User: A tryptophan near the C-terminus stands out in this site on an iron-sulfur cluster assembly protein from Chloroflexota. How does this nanobody meet it?

Target: MTESTPEPEIRQVLAQVRHPEIANTLVDLGMLKDVVVEGNKVGITLLVPFVGIPIQVRDYIIDSLHQALTKVDASLEVEINIAEMSQDEIAKFIKMAQEGWLG

Starting nanobody: EVQLVESGGGLVQPGGSLRLSCAASGSISNSDSAAWYRQAPGKGRELVAGITYFVIEKYADSVKGRFTISRDNAKNTLYLQMNSLRPEDTAVYYCAFVLLYPRSRRREKYWGQGTLVTVSS

Predicted starting complex, target first:
């Protein structure tokens, strides 16, 4: 058996990553999509709302994802792509951001 | 270094209006979250209104429909338009900006010194 980290463990760790300004996980906010695990490679799509994502927030989230995966397996090769939310996803995100913004 | 200076407070009669300003200087980005808080004597500081993600606005239930937050990115100035003022709006109002530092994974909130709003007959 290879020394690759099991895919369910990778998905579990990603599901725990929280937004730096909103009291929710990225999964609850609908910001993670198309998580693909092949061997030691992890591909992630980060969904952003209508105006994109503030650069400092984007960088913070990307660093959080890298750190979470590194704690599981430092040999993982991580690729994070940016894509836009659908209209329904944006409406949900705005409501959750308004309700959960940490201030 | 970040410096925030509030202005626009004062004494106003119930039903009146005031516009608060918060001039921000230093390493502030137009994408940084910003908010107005208030603190009445003997009470905790509470969120009044905030802007995050460039344009997403949040209001305390007690001020919704009466207060409007806005910002002028060219002037690095945050505003709070306060209409239909009530005696319970009496408080020191503080502006705050939240800066994220991704490389050190820090979230820091900067506060102004406050401006007093008194709503009284």
């Amino acid at each position: 058996m290879t020394e690759s980290t099991p895919e369910p463990e990778i998905r579990q760790v990603l599901a725990q990553v929280r937004h730096p300004e909103i009291a929710n996980t990225l999964v609850d906010l609908g910001m993670l999509k198309d998580v693909v695990v092949e061997g030691n490679k992890v591909g992630i799509t980060l969904l952003v709302p209508f105006v994109g994502i503030p650069i400092q927030v984007r960088d913070y989230i990307i660093d959080s994802l890298h750190q979470a995966l590194t704690k599981v397996d430092a040999s993982l090769e991580v690729e994070i792509n940016i894509a836009e939310m659908s209209q329904d996803e944006i409406a949900k995100f705005i409501k959750m951001a308004q309700e959960g913004w940490l201030g | 270094e970040v410096q925030l200076v509030e202005s626009g407070g004062g004494l106003v009669q119930p039903g009146g209006s005031l516009r608060l300003s918060c001039a921000a200087s230093g390493s502030i980005s137009n994408s940084d979250s910003a908010a107005w808080y208030r603190q009445a004597p003997g009470k905790g500081r509470e969120l009044v209104a905030g802007i995050t993600y460039f344009v997403i606005e949040k209001y305390a239930d007690s001020v919704k429909g009466r207060f409007t937050i806005s910002r002028d990115n060219a002037k690095n100035t945050l505003y709070l338009q306060m209409n239909s003022l009530r005696p319970e709006d009496t408080a020191v109002y503080y502006c705050a900006f939240v800066l994220l530092y991704p490389r050190s994974r820090r979230r820091e909130k900067y506060w102004g010194q406050g401006t007093l709003v008194t709503v009284s007959s």

Reply: The target's Trp101 lies in a loop, against the binder's Ser33, Ala35, Leu47 and Thr52. Nearby, CDR2 covers the target's Pro54 and Phe93, while CDR3 runs along the helix bearing Tyr60. All structures and outcomes here are computed predictions, not assay measurements. Numbering is sequential along each chain, without an antibody scheme.

User: The first step makes the binder substitutions S31T and R107Y. Ser31 in CDR1 touches the target's Pro54 and hydrogen-bonds to Gln56; Arg107 in CDR3 bonds to the Gly103 backbone. What happens?

Reply: Computed binding goes down sharply. Thr31 only grazes Pro54, and Tyr107 rests on the target's Glu21. Both hydrogen bonds disappear, and either loss could matter.

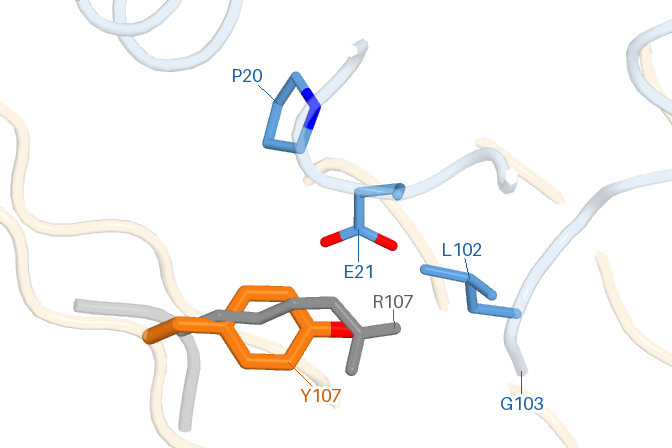
R107Y near the target's Glu21 and Gly103, with the old side chain gray, the new one orange and target residues blue. Here and below, any dashes link polar atoms that lie close in one sampled model; some don't hold up in repeat predictions, and the text doesn't count them.

User: What about L100Y with R107W? Leu100 in CDR3 touches the target's Pro20, Glu21, Gln56, Val57 and Tyr60.

Reply: The predicted effect is strongly negative. Tyr100 keeps only Gln56 and Tyr60, while Trp107 takes over Pro20 and Val57 without bonding to Gly103. The two rings may crowd a patch that suits leucine.

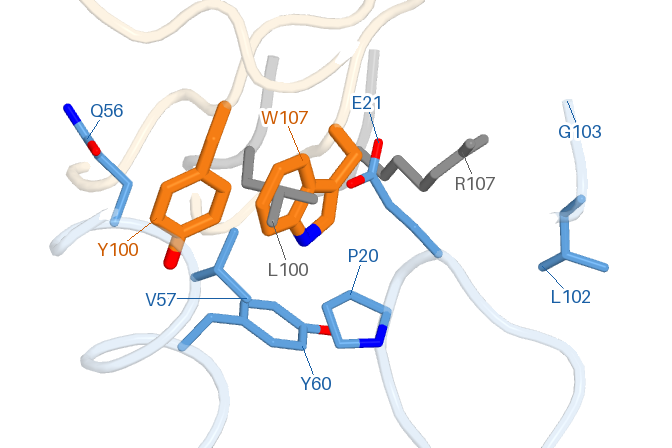
L100Y and R107W with the target's Pro20, Val57 and Tyr60.

User: And K58E with P102M? Lys58 in CDR2 bonds to the target's Gln98 backbone, and Pro102 in CDR3 lies against Gln56, Asp59 and Tyr60.

Reply: Computed binding drops steeply, and no reliable pose emerges. Glutamate cannot donate lysine's hydrogen bond, and losing proline may loosen the loop, but neither explanation is tested alone.

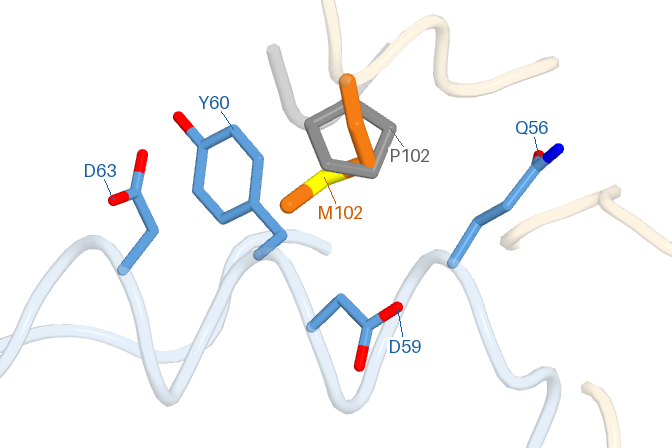
P102M beside the target's Gln56, Asp59 and Tyr60.

User: Next come Y53L and R105L. Tyr53 in CDR2 bonds to the target's His19 and touches Pro49, Ile53, Pro54 and Phe93. Arg105 in CDR3 bonds to Ser64 and Gln67, and through its backbone to Tyr60.

Reply: Computed binding goes up, and this becomes the parent sequence, the design that later steps build on. Leu53 settles against the target's Val57 and Phe93. Leu105 keeps the backbone bond and lies along Tyr60, Asp63, Ser64 and Gln67, while the binder's Arg107 gains a bond to the Pro20 backbone. Nonpolar packing may outweigh the lost polar bonds, though the credit belongs to the pair.

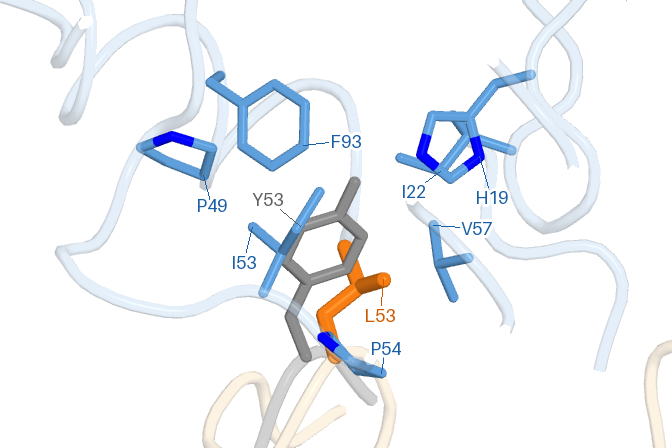
Y53L among the target's His19, Pro54, Val57 and Phe93.

User: What does D32A do? Asp32 in CDR1 has no consistent contact with the target.

Reply: The predicted effect is positive, so Ala32 joins both leucines in the parent sequence. It touches the target's Glu21, the binder's Thr52 regains a bond to that glutamate, and Leu100 gains a backbone bond to the target's Gln56, although Ser31 loses its hold. Removing a negative charge near Glu21 plausibly helps.

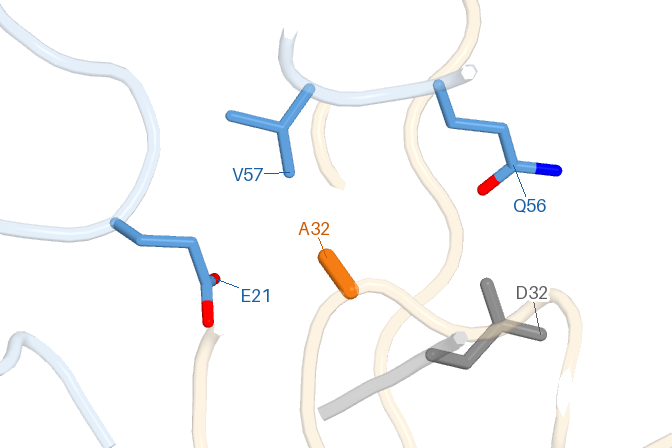
D32A near the target's Glu21, Gln56 and Val57.

User: How about A34R and V55Q? Ala34 in CDR1 just brushes the target's Trp101, and Val55 in CDR2 rests on Phe50.

Reply: Down goes computed binding, by a wide margin. Arg34 adds no real contact, and Gln55 leaves Phe50. A polar amide may suit that ring poorly, or arginine may disturb the nanobody's fold.

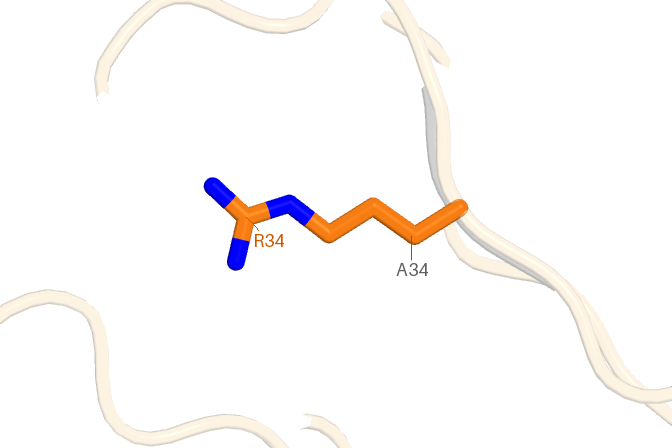
A34R, with no target residue close enough to draw.

User: Now L53R with R107T. Leu53 sits on the target's Pro54, Val57 and Phe93. Arg107 bonds to the Pro20 and Gly103 backbones and forms a salt bridge with Glu21.

Reply: The predicted effect is heavily negative, with no trustworthy pose. A charge probably fits badly in the nonpolar patch, and threonine is too short and neutral to replace arginine's links.

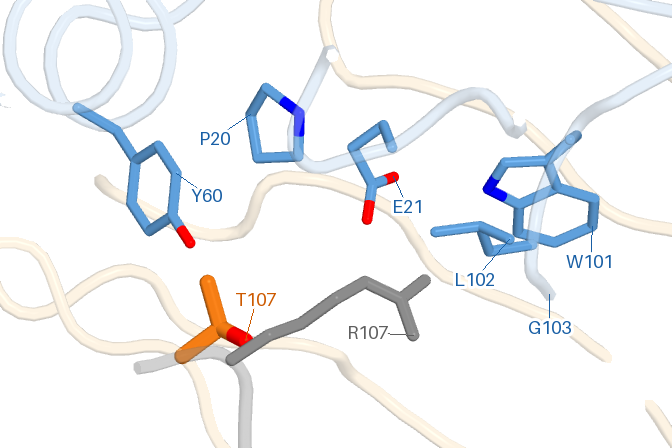
R107T laid onto the earlier design's pose, near the target's Pro20, Glu21 and Gly103.

User: What of T52L and Y101F? Thr52 in CDR2 bonds to the target's Glu21 and touches Trp101. The binder's own Tyr101, in CDR3, skims the target's Tyr60.

Reply: Computed binding is about level, so the parent sequence stays. Leu52 contacts Glu21, Ile22 and Trp101, perhaps making up for the hydrogen bond, and Phe101 still skims Tyr60. Neither hydroxyl seems essential.

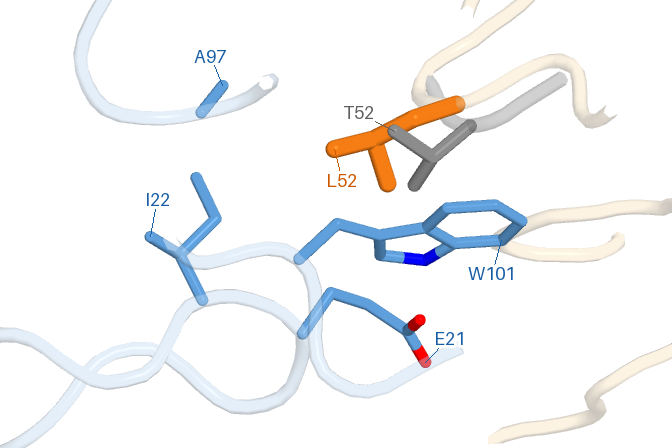
T52L with the target's Glu21, Ile22 and Trp101.

User: And N30Y, where the CDR1 asparagine hardly reaches the target's Gln56?

Reply: The predicted effect is neutral, and the substitution is not kept. Tyr30 does lie against Gln56, but covering a polar residue at the rim probably earns little.

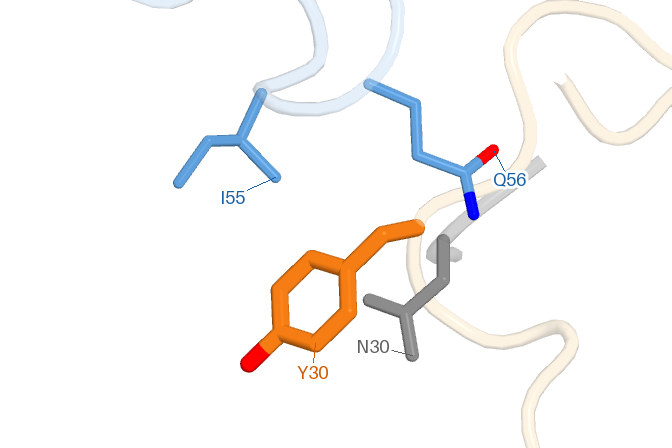
N30Y beside the target's Ile55 and Gln56.

User: Take G50R with L99H. Gly50 in CDR2 grazes the target's Trp101, and Leu99 in CDR3 grazes Gln56.

Reply: Computed binding falls a long way. Arg50 reaches Trp101, His99 finds no lasting partner, and the binder's Phe54 leaves the target's Gly52 and Ile53. Added bulk may shift CDR2, though histidine could contribute.

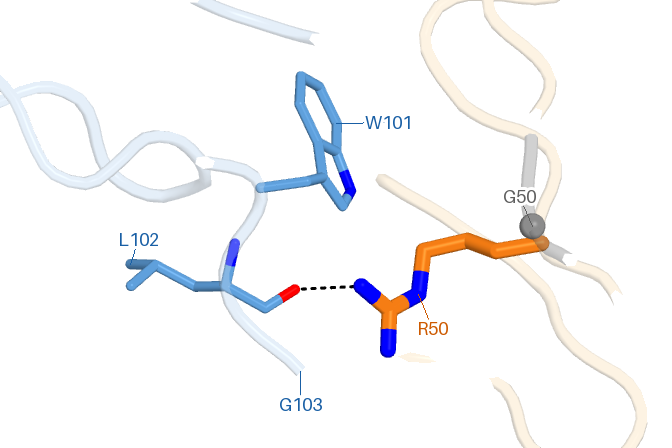
G50R near the target's Trp101, Leu102 and Gly103.

User: What about G50V alone, at that same glycine by the target's Trp101?

Reply: The predicted effect is negative. Val50 and the binder's Ser33 and Tyr37 all gain contacts with Trp101, yet Thr52 loses its bond to the target's Glu21, and Phe54 again leaves the target's Gly52 and Ile53. Glycine apparently leaves the room the tryptophan needs for the rest of the interface to seat.

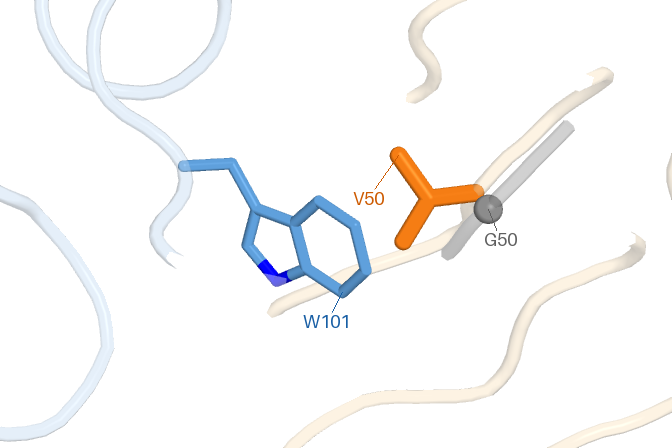
G50V beside the target's Trp101.

User: Then A32D with T52I? Ala32 touches the target's Glu21, while Thr52 bonds to it and touches Trp101.

Reply: Computed binding hardly moves, and the parent sequence stands. Ile52 keeps Trp101, Asp32 only brushes the target's Val57, and the binder's Ser33 also loses its Glu21 bond. Either isoleucine offsets the aspartate, or alanine's advantage depends on its neighbours.

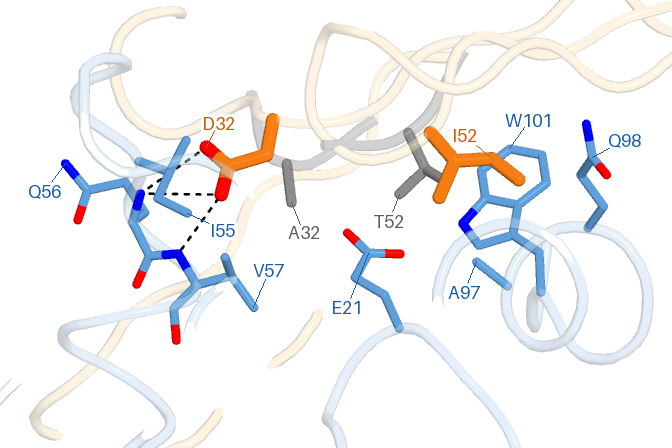
A32D and T52I with the target's Glu21, Val57 and Trp101.

User: How do S33I and G50D fare? Ser33 in CDR1 bonds to the target's Glu21 and touches Trp101, which Gly50 grazes.

Reply: There is a large fall in computed binding. Ile33 touches Glu21 without bonding, Asp50 scarcely meets Trp101, and the binder's Ala35 and Thr52 lose that ring too. Larger side chains probably spoil the tryptophan's niche.

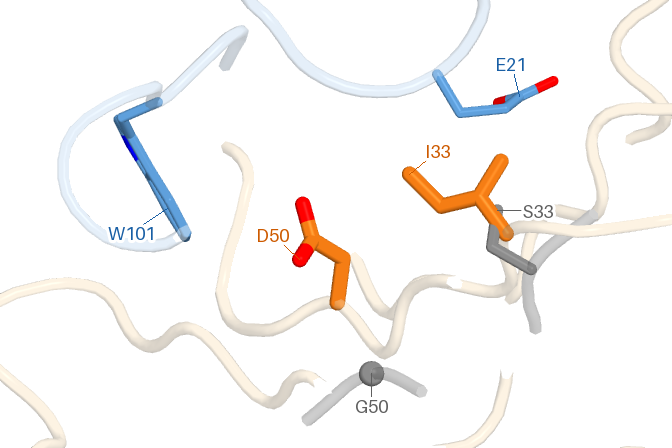
S33I and G50D near the target's Glu21 and Trp101.

User: And Y101M, replacing the binder tyrosine that skims the target's Tyr60?

Reply: The predicted effect is strongly negative. Met101 skims Tyr60 just the same, so direct contact doesn't explain it, although several CDR2 contacts fade. Since phenylalanine was tolerated alongside T52L, an aromatic ring may support the binder's own loop.

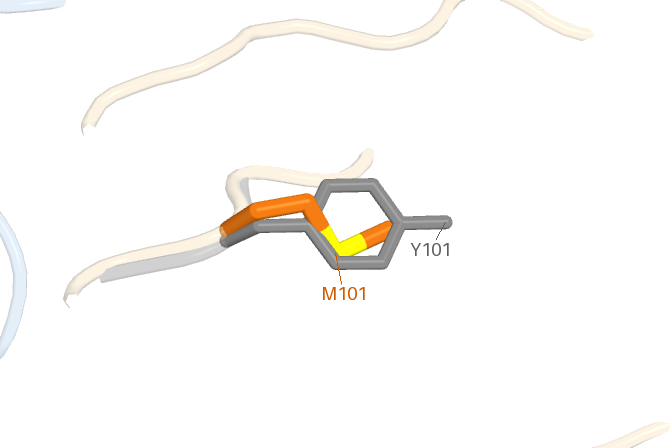
Y101M, with no target residue near enough to show.

User: What does S31P do? In the parent sequence, Ser31 only brushes the target's Pro54 and Gln56.

Reply: Computed binding is essentially unchanged, so serine stays. Pro31 still brushes Pro54, while the binder's Leu100 and Lys109 each lose a hydrogen bond and Leu53 gains the target's His19. The position seems peripheral in this design.

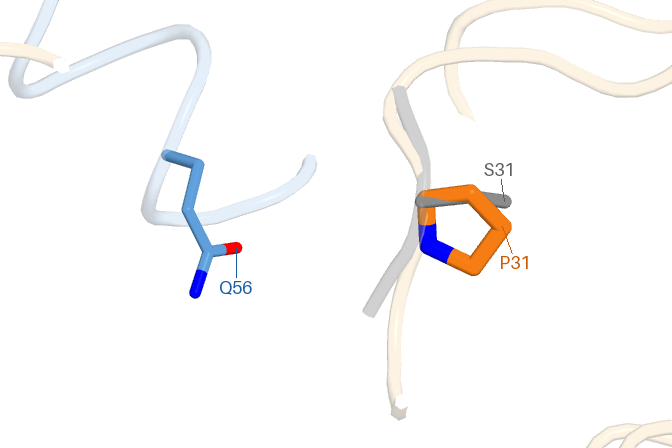
S31P near the target's Gln56.

User: Consider I56L with R107K. Ile56 in CDR2 rests on the target's Phe93 and Ala97, and Arg107 links Pro20, Glu21 and Gly103.

Reply: Conservative as they look, their predicted effect is severely negative. Leu56 shifts to the target's Ile94, and Lys107 keeps only the Pro20 bond. Isoleucine's branching and arginine's forked head may each matter more than general greasiness or charge.

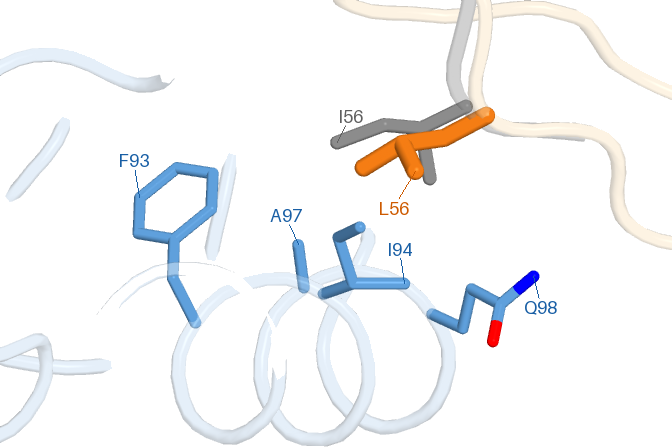
I56L beside the target's Phe93, Ile94 and Ala97.

User: What about E57A with R107Y? Glu57 in CDR2 bonds through its backbone to the target's Gln98, and Arg107 has those same links.

Reply: Computed binding goes far down, and the pose is uncertain. Alanine could still make a backbone bond, which casts suspicion on losing arginine without proving it.

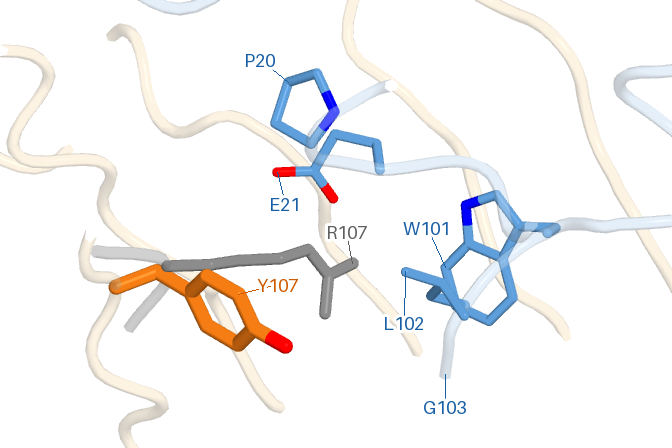
R107Y near the target's Pro20, Glu21 and Gly103.

User: And L100F with R107L? Leu100 covers the target's Pro20, Gln56, Val57 and Tyr60, next to Arg107 and its polar links.

Reply: The predicted effect is negative and large. Phe100 keeps those neighbours and adds Glu21, but its backbone bond to Gln56 is gone. Leu107 lies on Pro20 and Tyr60 with no hydrogen bonds or salt bridge. Extra packing apparently cannot replace them.

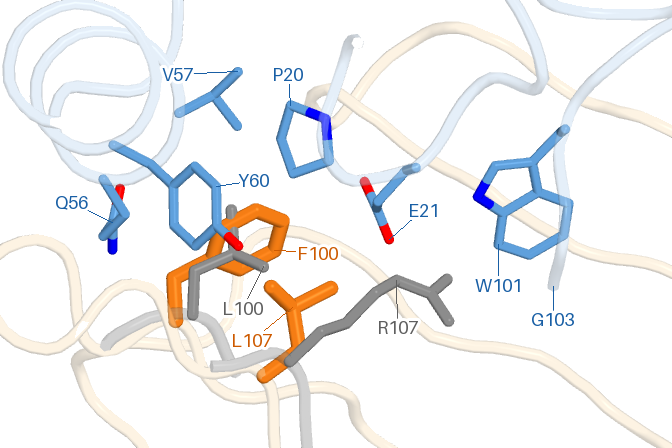
L100F and R107L with the target's Pro20, Glu21, Gln56 and Tyr60.

User: Which design comes out best, and what does this target want?

Reply: The best carries D32A, Y53L and R105L, with computed binding far above the start and a confidently modelled interface.

Final nanobody: EVQLVESGGGLVQPGGSLRLSCAASGSISNSASAAWYRQAPGKGRELVAGITLFVIEKYADSVKGRFTISRDNAKNTLYLQMNSLRPEDTAVYYCAFVLLYPRSLRREKYWGQGTLVTVSS

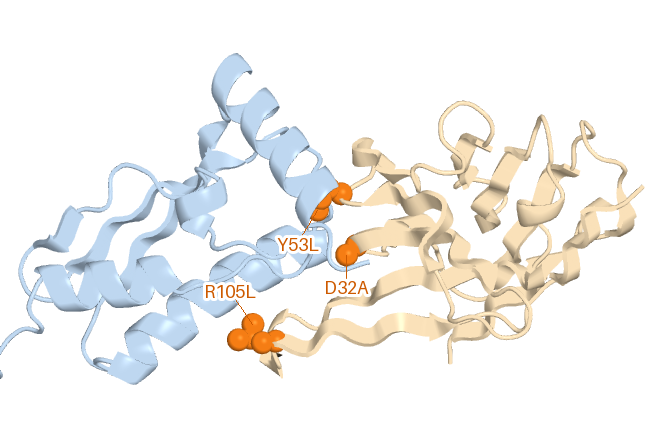
The whole final complex, with the target pale blue, the binder pale orange and side chains that differ from the start as orange spheres.

The predictions favor room for the target's Trp101, provided by the binder's small Ser33, Ala35 and Gly50. Position 52 beside it tolerates threonine or, in the pairs tried, a branched nonpolar residue. Near the target's Glu21, they favor neutral Ala32 and an arginine at 107 that also reaches the Pro20 and Gly103 backbones. Every replacement of Arg107 accompanies a large predicted loss, though always with another substitution.

Elsewhere they favor aliphatic side chains: the binder's Leu53 and Ile56 around the target's Phe93, Val55 on Phe50, and Leu100 and Leu105 along the Tyr60 helix. They also support keeping the binder's Lys58, Pro102 and an aromatic residue at 101, while positions 30 and 31 look permissive.

The changes to avoid, by these predictions, are added bulk at binder position 50 and, less certainly, rings at 100 and charged or polar groups at 53 and 55. A new contact is worth little if it unseats the rest of the interface.